Q: The target is cytochrome c from Nitrosomonadales: MKQLITLFLVTTALSFVSATYAAPVQFVDTQEGKPMKIDAALFDTDQSKKFLETGNNPYIGNAEAAARGKKVFQLYSCTQCHGGNAQGQTGPGLVGPNFHYAKNATDKGMFETIWHGTNGGMGAKGKGLMDPTDADNGMTPDEVLKVIAWLRSGAK

The starting design is a 90-residue minibinder: SEREISHLLKNFSDKDIRFAMRERKKLADKFADSKDVRKAFKKFMKAFNDLLDARKKGEPIEVKKAALREVIRQDFKYFKQLRKADDAQR

Computed backbone of the complex, before any changes:
């Protein structure tokens, strides 16, 4: 009697632990407002996996991540259109508080815009989308998150 | 895409193009020890100069679009080499 109750309680506890799955965030492109799927394997850091699960950018407030984001912003020549401090130039300012695409006020929205591009003059920057001749070329999700962390820090 | 190409041709002046060339030169100079970066930069600069020449000659829009597509193609190859050189320094 007591051993059967103990076994039942242990089995129930294991079942509860096994049921703690979180659904991935559903992305929506900025070009057409349509659902988009991104290969989950591309989210290959702990922080990018957390973003995929929650829609929250874990790098916000992380100075080291922001410093890497600044360098990535330069390596992909985002400064050409947005300026060296992301203040806006031929392309819109990226620091806010006013954004050309309202969804860019959220980290998920800005990720979607950078990843897939816009219905204007900005093409996709995401790995597998940016370069039609080289699927390995383009920004990883982790790099996009670090660029966003830099932008949210004030882009200095 | 054709919308992206048309937007860029309409909204980028020769001044904006020359600024883009200068900014990319600054990056190439930072990685000047990389032979692959130097090669990719030379091909990129050729593509930009071909676009400027097509604009100067008043070439048909389809010729200017083709030149811009080549700039974009070489720009992506250049980003790849900059990225490899940056990874090697880290």
């Amino acid at each position: 009697m007591k051993q059967l109750i103990t076994l039942f309680l242990v089995t129930t506890a294991l079942s509860f632990v096994s049921a703690t799955y979180a659904a991935p965030v559903q992305f929506v492109d900025t070009q057409e407002g349509k659902p988009m799927k991104i290969d989950a394997a591309l989210f290959d850091t702990d922080q990018s996996k957390k973003f995929l699960e929650t829609g929250n950018n874990p790098y916000i407030g992380n100075a080291e991540a922001a410093a890497r984001g600044k360098k990535v912003f330069q390596l992909y020549s985002c400064t050409q259109c947005h300026g060296g401090n992301a203040q806006g130039q031929t392309g819109p300012g990226l620091v806010g508080p006013n954004f050309h695409y309202a969804k860019n006020a959220t980290d998920k929205g800005m990720f979607e815009t950078i990843w897939h591009g816009t219905n204007g003059g900005m093409g996709a920057k995401g790995k597998g989308l940016m370069d039609p001749t080289d699927a390995d070329n383009g920004m990883t999700p982790d790099e996009v998150l670090k660029v966003i962390a830099w932008l949210r820090s004030g882009a200095k | 895409s054709e919308r992206e190409i048309s937007h860029l041709l309409k909204n980028f002046s020769d001044k904006d193009i020359r600024f883009a060339m200068r900014e990319r030169k600054k990056l190439a100079d930072k990685f000047a020890d990389s032979k692959d970066v130097r090669k990719a930069f030379k091909k990129f600069m050729k593509a930009f100069n071909d676009l400027l020449d097509a604009r100067k000659k008043g070439e048909p829009i389809e010729v200017k679009k083709a030149a811009l597509r080549e700039v974009i193609r070489q720009d992506f190859k250049y980003f790849k080499q900059l990225r490899k050189a940056d990874d090697a320094q880290r």

Where does it sit?

A: The binder's first helix meets the target's glycine-rich loop at Thr118 to Gly123, and its second lies across Leu75, Gln80 and Thr90. Its fourth covers Tyr76 and the Met130 loop and reaches Arg68 and Lys71. All structures and effects here are predictions from a structural model, plausible but not verified by experiment.

Q: The first round is F12L/F76L. Binder Phe12 touches target Gln80, Cys81 and Thr90, while Phe76 rests on Met130 and Asp131. What happens?

A: The pair is predicted to bind more weakly. Leu76 keeps those partners and a backbone hydrogen bond to target Asn137, but Leu12 has no steady contact, and binder His7 leaves target Gly121. Either substitution could be responsible. The start remains the template, the best design so far.

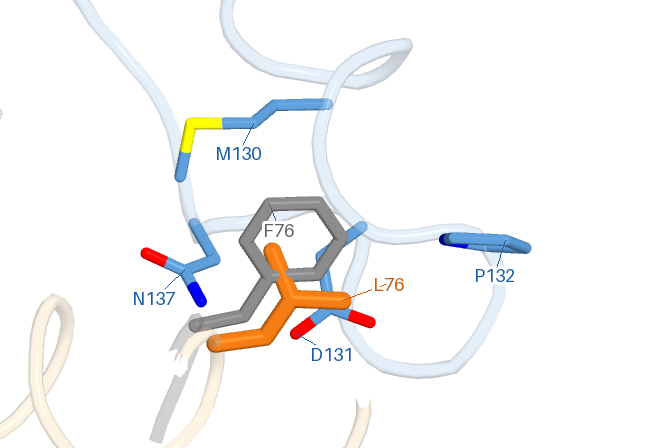
F76L beside target Met130, Asp131 and Asn137, with the old side chain gray, the new one orange and target residues blue. Here and below, any dashes link polar atoms that lie close in one sampled model; the text goes by what most predictions agree on, which may be fewer bonds.

Q: What about F76V/K80N? Lys80, one turn along from Phe76, forms a salt bridge with target Asp134.

A: Predicted affinity decreases sharply. Val76 keeps the same neighbors, Asn80 hydrogen-bonds to Asp134, and binder Lys77 picks up target Asp131 and Thr133. Losing both a broad ring and the original charge pair probably outweighs those gains.

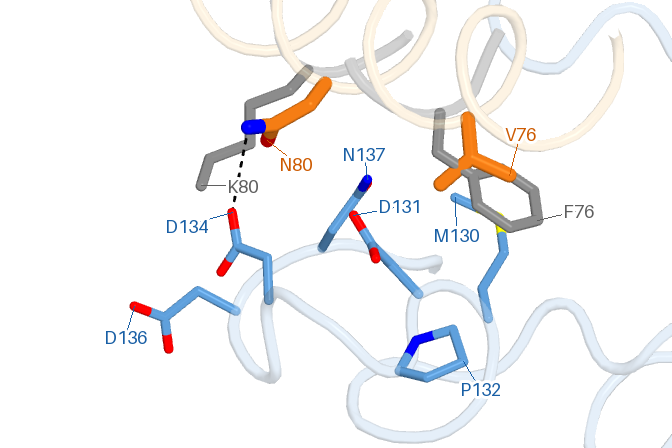
F76V/K80N near target Met130, Asp131, Asp134 and Asn137.

Q: And F12N alone, replacing the binder loop's ring against target Gln80, Cys81 and Thr90?

A: Predicted affinity is about the same, so the template stays. Asn12 only grazes Gln80 and Thr90, suggesting that the ring contributes little.

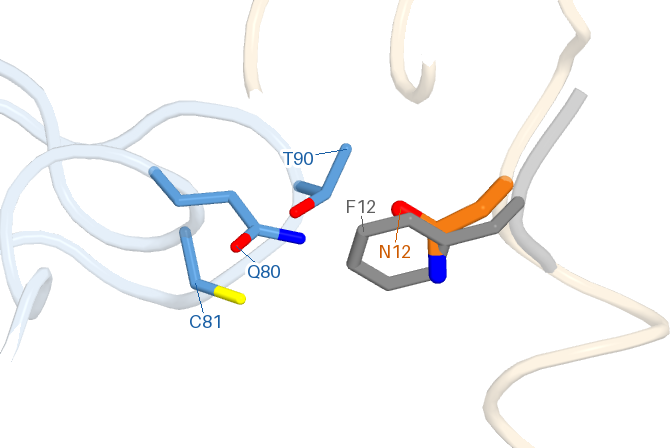
F12N near target Gln80, Cys81 and Thr90.

Q: In the fourth helix, Phe79 lies against target Tyr76, Ser77 and Met130. What does F79Y do?

A: It is predicted to bind about equally well and is not kept. The packing persists and the hydroxyl bonds to the backbone of target Tyr76, perhaps just repaying the cost of leaving water.

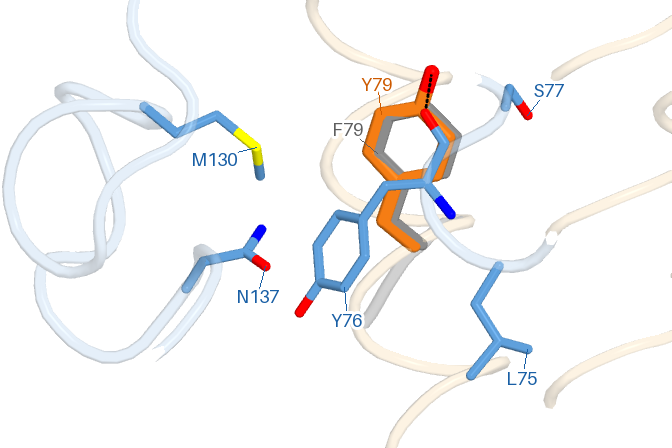
F79Y against target Tyr76, Ser77 and Met130.

Q: How does F12M fare, with a flexible chain replacing the ring by target Gln80, Cys81 and Thr90?

A: The complex is predicted to be about as stable, and the template stands. Met12 merely brushes Gln80, again suggesting that this packing is dispensable.

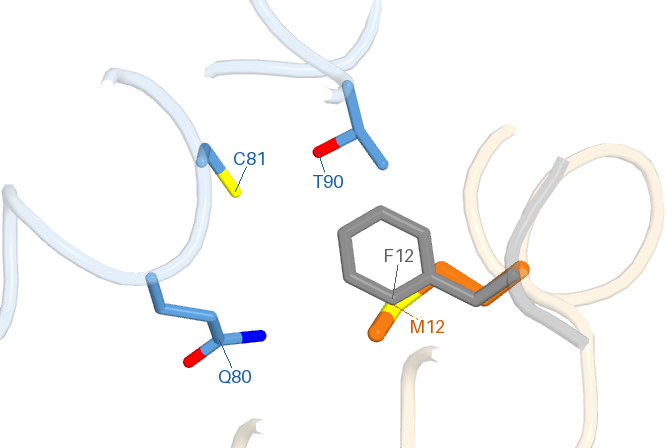
F12M near target Gln80, Cys81 and Thr90.

Q: Glu4, in the first helix, hydrogen-bonds to the backbone of target Gly123. What follows from E4N?

A: It is predicted to bind more tightly and becomes the template. Asn4 bonds to the backbone of target Thr118, Gly121 and Met122, and binder His7 gains a bond to the Gly120 backbone. Glycines leave the main chain accessible, which likely suits a short amide that both donates and accepts hydrogen bonds.

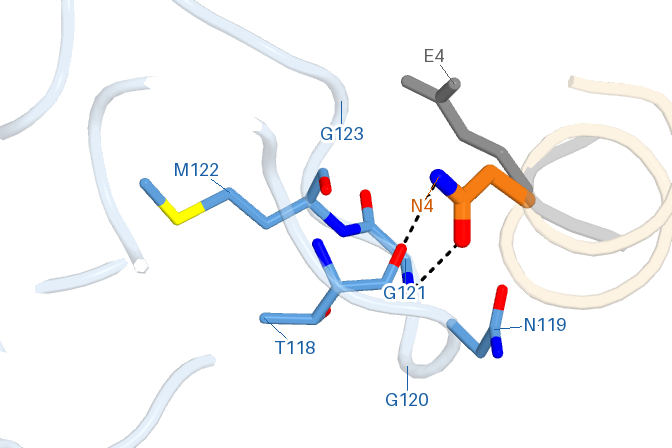
E4N along the target loop from Thr118 to Gly123.

Q: Next is R24Y/R83N. Arg24, in the second helix, bonds to target Gln80. Arg83, in the fourth, pairs with target Glu143 and bonds to the Gly138 backbone.

A: This is predicted to destabilize the complex severely and is dropped. The binder cannot be placed reliably, so its new contacts are unknown. Losing the salt bridge is a plausible cause, though the tyrosine may also fit poorly.

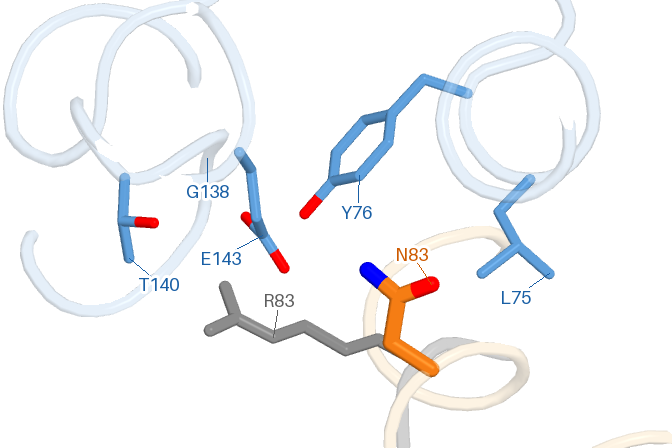
R83N, with the variant laid onto the template's pose, near target Tyr76, Gly138 and Glu143.

Q: What of D86Q/R90Q, at the binder's C-terminal end? Asp86 forms salt bridges with target Arg68 and Lys71 and touches Leu75, while Arg90 sits against the like-charged Arg68.

A: The variant is predicted to bind worse and is set aside. Gln86 manages only a hydrogen bond to Arg68, Gln90 hardly reaches it, and binder Phe31 loses Leu75. The lost salt bridges probably cost more than any relief from repulsion.

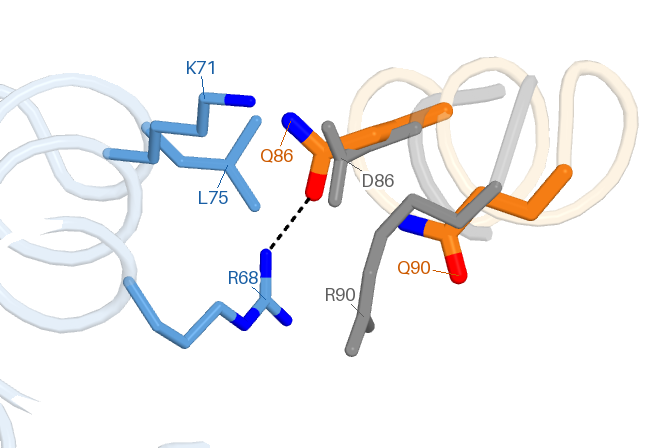
D86Q/R90Q beside target Arg68, Lys71 and Leu75.

Q: R24A/F76W removes the arginine that bonds to target Gln80 and enlarges the ring on target Met130 and Asp131. What is the result?

A: Predicted affinity increases, and both substitutions enter the template. Trp76 reaches target Pro132 and bonds to the Met130 backbone. Ala24 scarcely meets Gln80, while binder Glu23 gains a bond to target Thr79 and Asn4 one to Gly120. The indole's breadth and NH group offer a likely explanation, but neither substitution is seen alone.

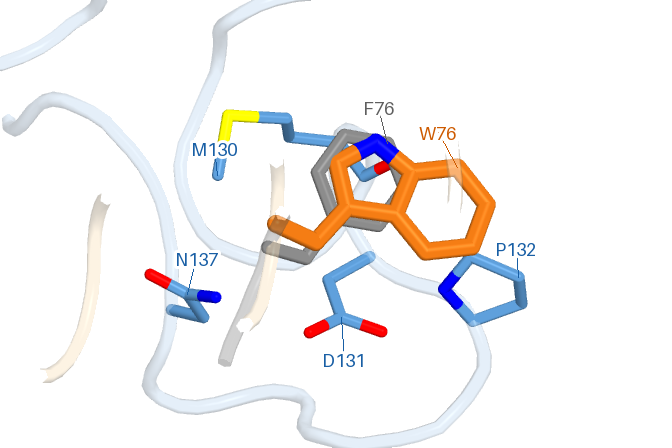
F76W against target Met130, Asp131, Pro132 and Asn137.

Q: And F12A/F79I? Binder Phe12 now touches only target Thr90, and Phe79 still meets Tyr76, Ser77 and Met130.

A: Together they are predicted to stabilize the complex, and both are carried forward. Ala12 makes little contact, Ile79 keeps the ring's partners, and binder Arg83 settles against target Tyr76. A compact side chain may fit position 79 better, although the alanine could also contribute.

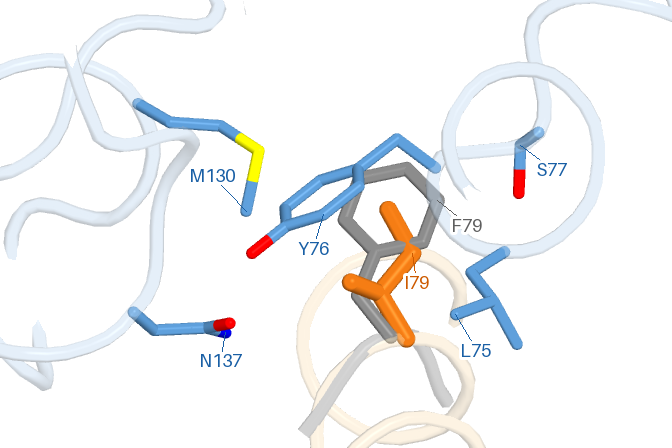
F79I against target Tyr76, Ser77 and Met130.

Q: In K30E/W76Y, the second helix's Lys30 starts out bonded to target Gln74, and Trp76 to the Met130 loop. Does anything shift?

A: Predicted affinity hardly moves, and the template stays. Glu30 pairs with target Lys71, but binder Asp86 loses that partner, so the effects may cancel. The binder's new tyrosine reproduces the tryptophan's contacts.

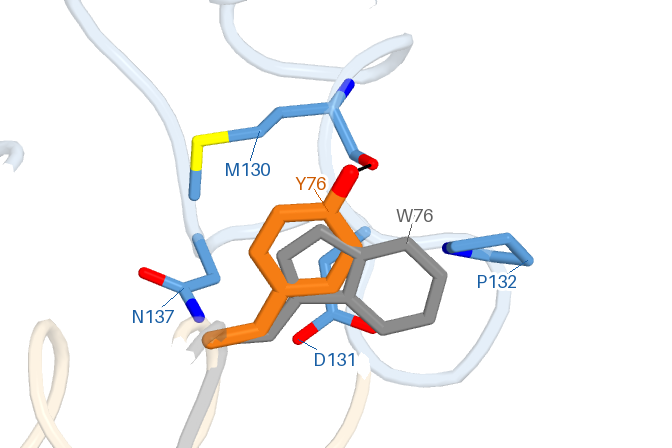
W76Y beside target Met130, Asp131, Pro132 and Asn137.

Q: Arg3, in the first helix, leans on target Asn119. What if R3E reverses its charge?

A: It is predicted to bind neither better nor worse and is not adopted. Glu3 adds a hydrogen bond to Asn119, a neutral partner that probably has little preference about charge.

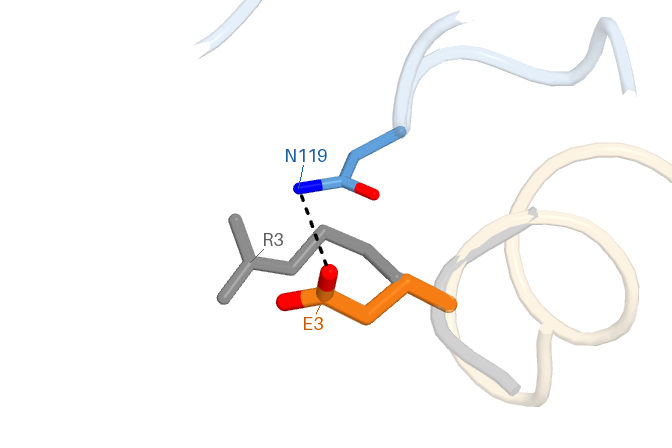
R3E beside target Asn119.

Q: How about H7Y/W76Y? Binder His7 lies over target Gly120 and Gly121, bonding to the Gly120 backbone, and Trp76 covers Met130 to Pro132.

A: Predicted binding is much the same, leaving the template in place. Tyr7 keeps the packing without the bond, binder Tyr76 misses Pro132, and Asn4 loses its bonds to target Gly121 and Met122. The contacts do not explain why this costs so little.

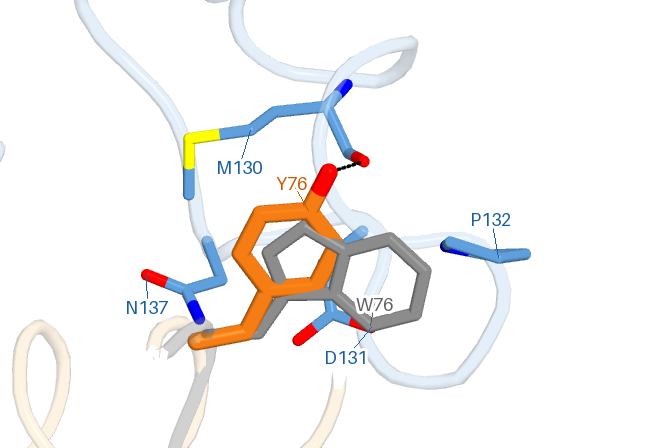
W76Y near target Met130, Asp131, Pro132 and Asn137.

Q: R3K/F31V alters the residue on target Asn119 and the second helix's ring on target Leu75. Where does that land?

A: Level with the template in predicted affinity, so neither is kept. Lys3 still touches Asn119, Val31 has no lasting contact, and binder Lys30 and Asp86 lose their links to target Gln74 and Lys71. These contacts appear expendable here.

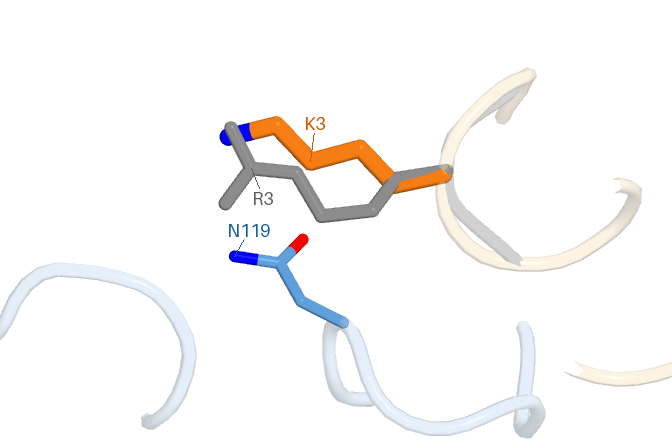
R3K beside target Asn119.

Q: And N4R/W76Y? Binder Asn4 bonds along the backbone of the target's glycine-rich loop, and Trp76 rests on the Met130 loop.

A: The predicted stability of the complex is essentially unchanged, as is the template. Arg4 bonds only to the Gly121 backbone and approaches the target's positive Lys125, while binder His7 loses its bond. Tyrosine keeps the contacts at binder position 76. Why the losses are tolerated is unclear.

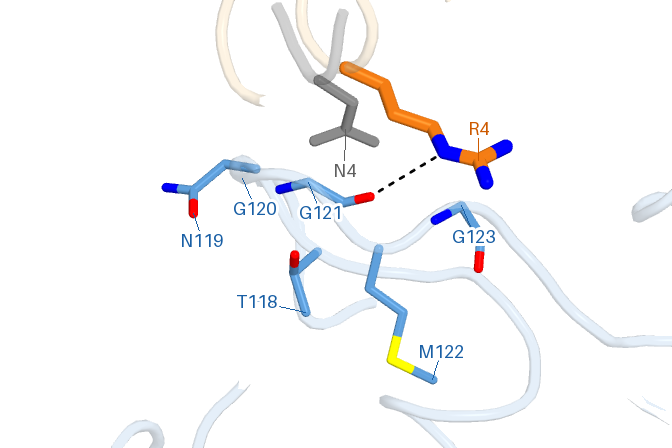
N4R along the target loop from Thr118 to Gly123.

Q: Which design ranks highest overall?

A: The one carrying E4N/F12A/R24A/F76W/F79I, predicted to bind far more tightly than the start: SERNISHLLKNASDKDIRFAMREAKKLADKFADSKDVRKAFKKFMKAFNDLLDARKKGEPIEVKKAALREVIRQDWKYIKQLRKADDAQR

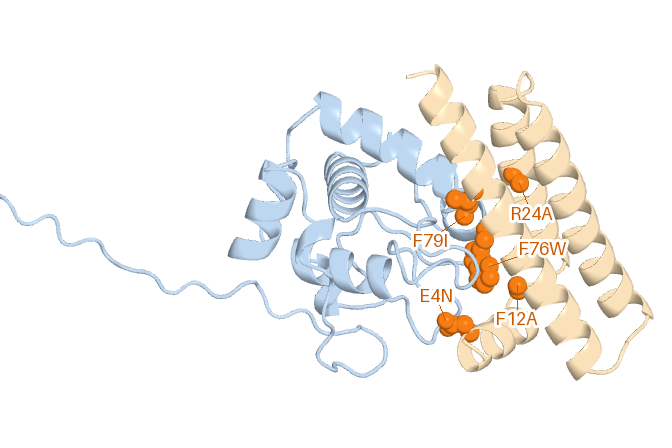
The final complex, with the target pale blue, the binder pale orange and side chains that differ from the start as orange spheres.

Q: So what does this target want from a binder?

A: The predictions favor an interface built largely on the binder's fourth helix. Position 76 suits an aromatic hydrogen-bond donor, tryptophan or tyrosine, against the target's Met130 loop. Position 79 suits a hydrophobic side chain such as isoleucine. Around them, the favored designs keep binder Lys80 opposite target Asp134, Arg83 by target Tyr76 and Glu143, and Asp86 opposite target Arg68 and Lys71.

At binder position 4, asparagine is favored over glutamate for the glycine-rich loop, though arginine is tolerated alongside W76Y. Position 3 accepts either charge, and positions 12, 24 and 31 accept smaller residues.

The predictions argue against shrinking binder position 76 to an aliphatic residue or neutralizing positions 80, 83 and 86, although each warning rests on paired substitutions. An added hydrogen bond does not by itself guarantee higher predicted affinity.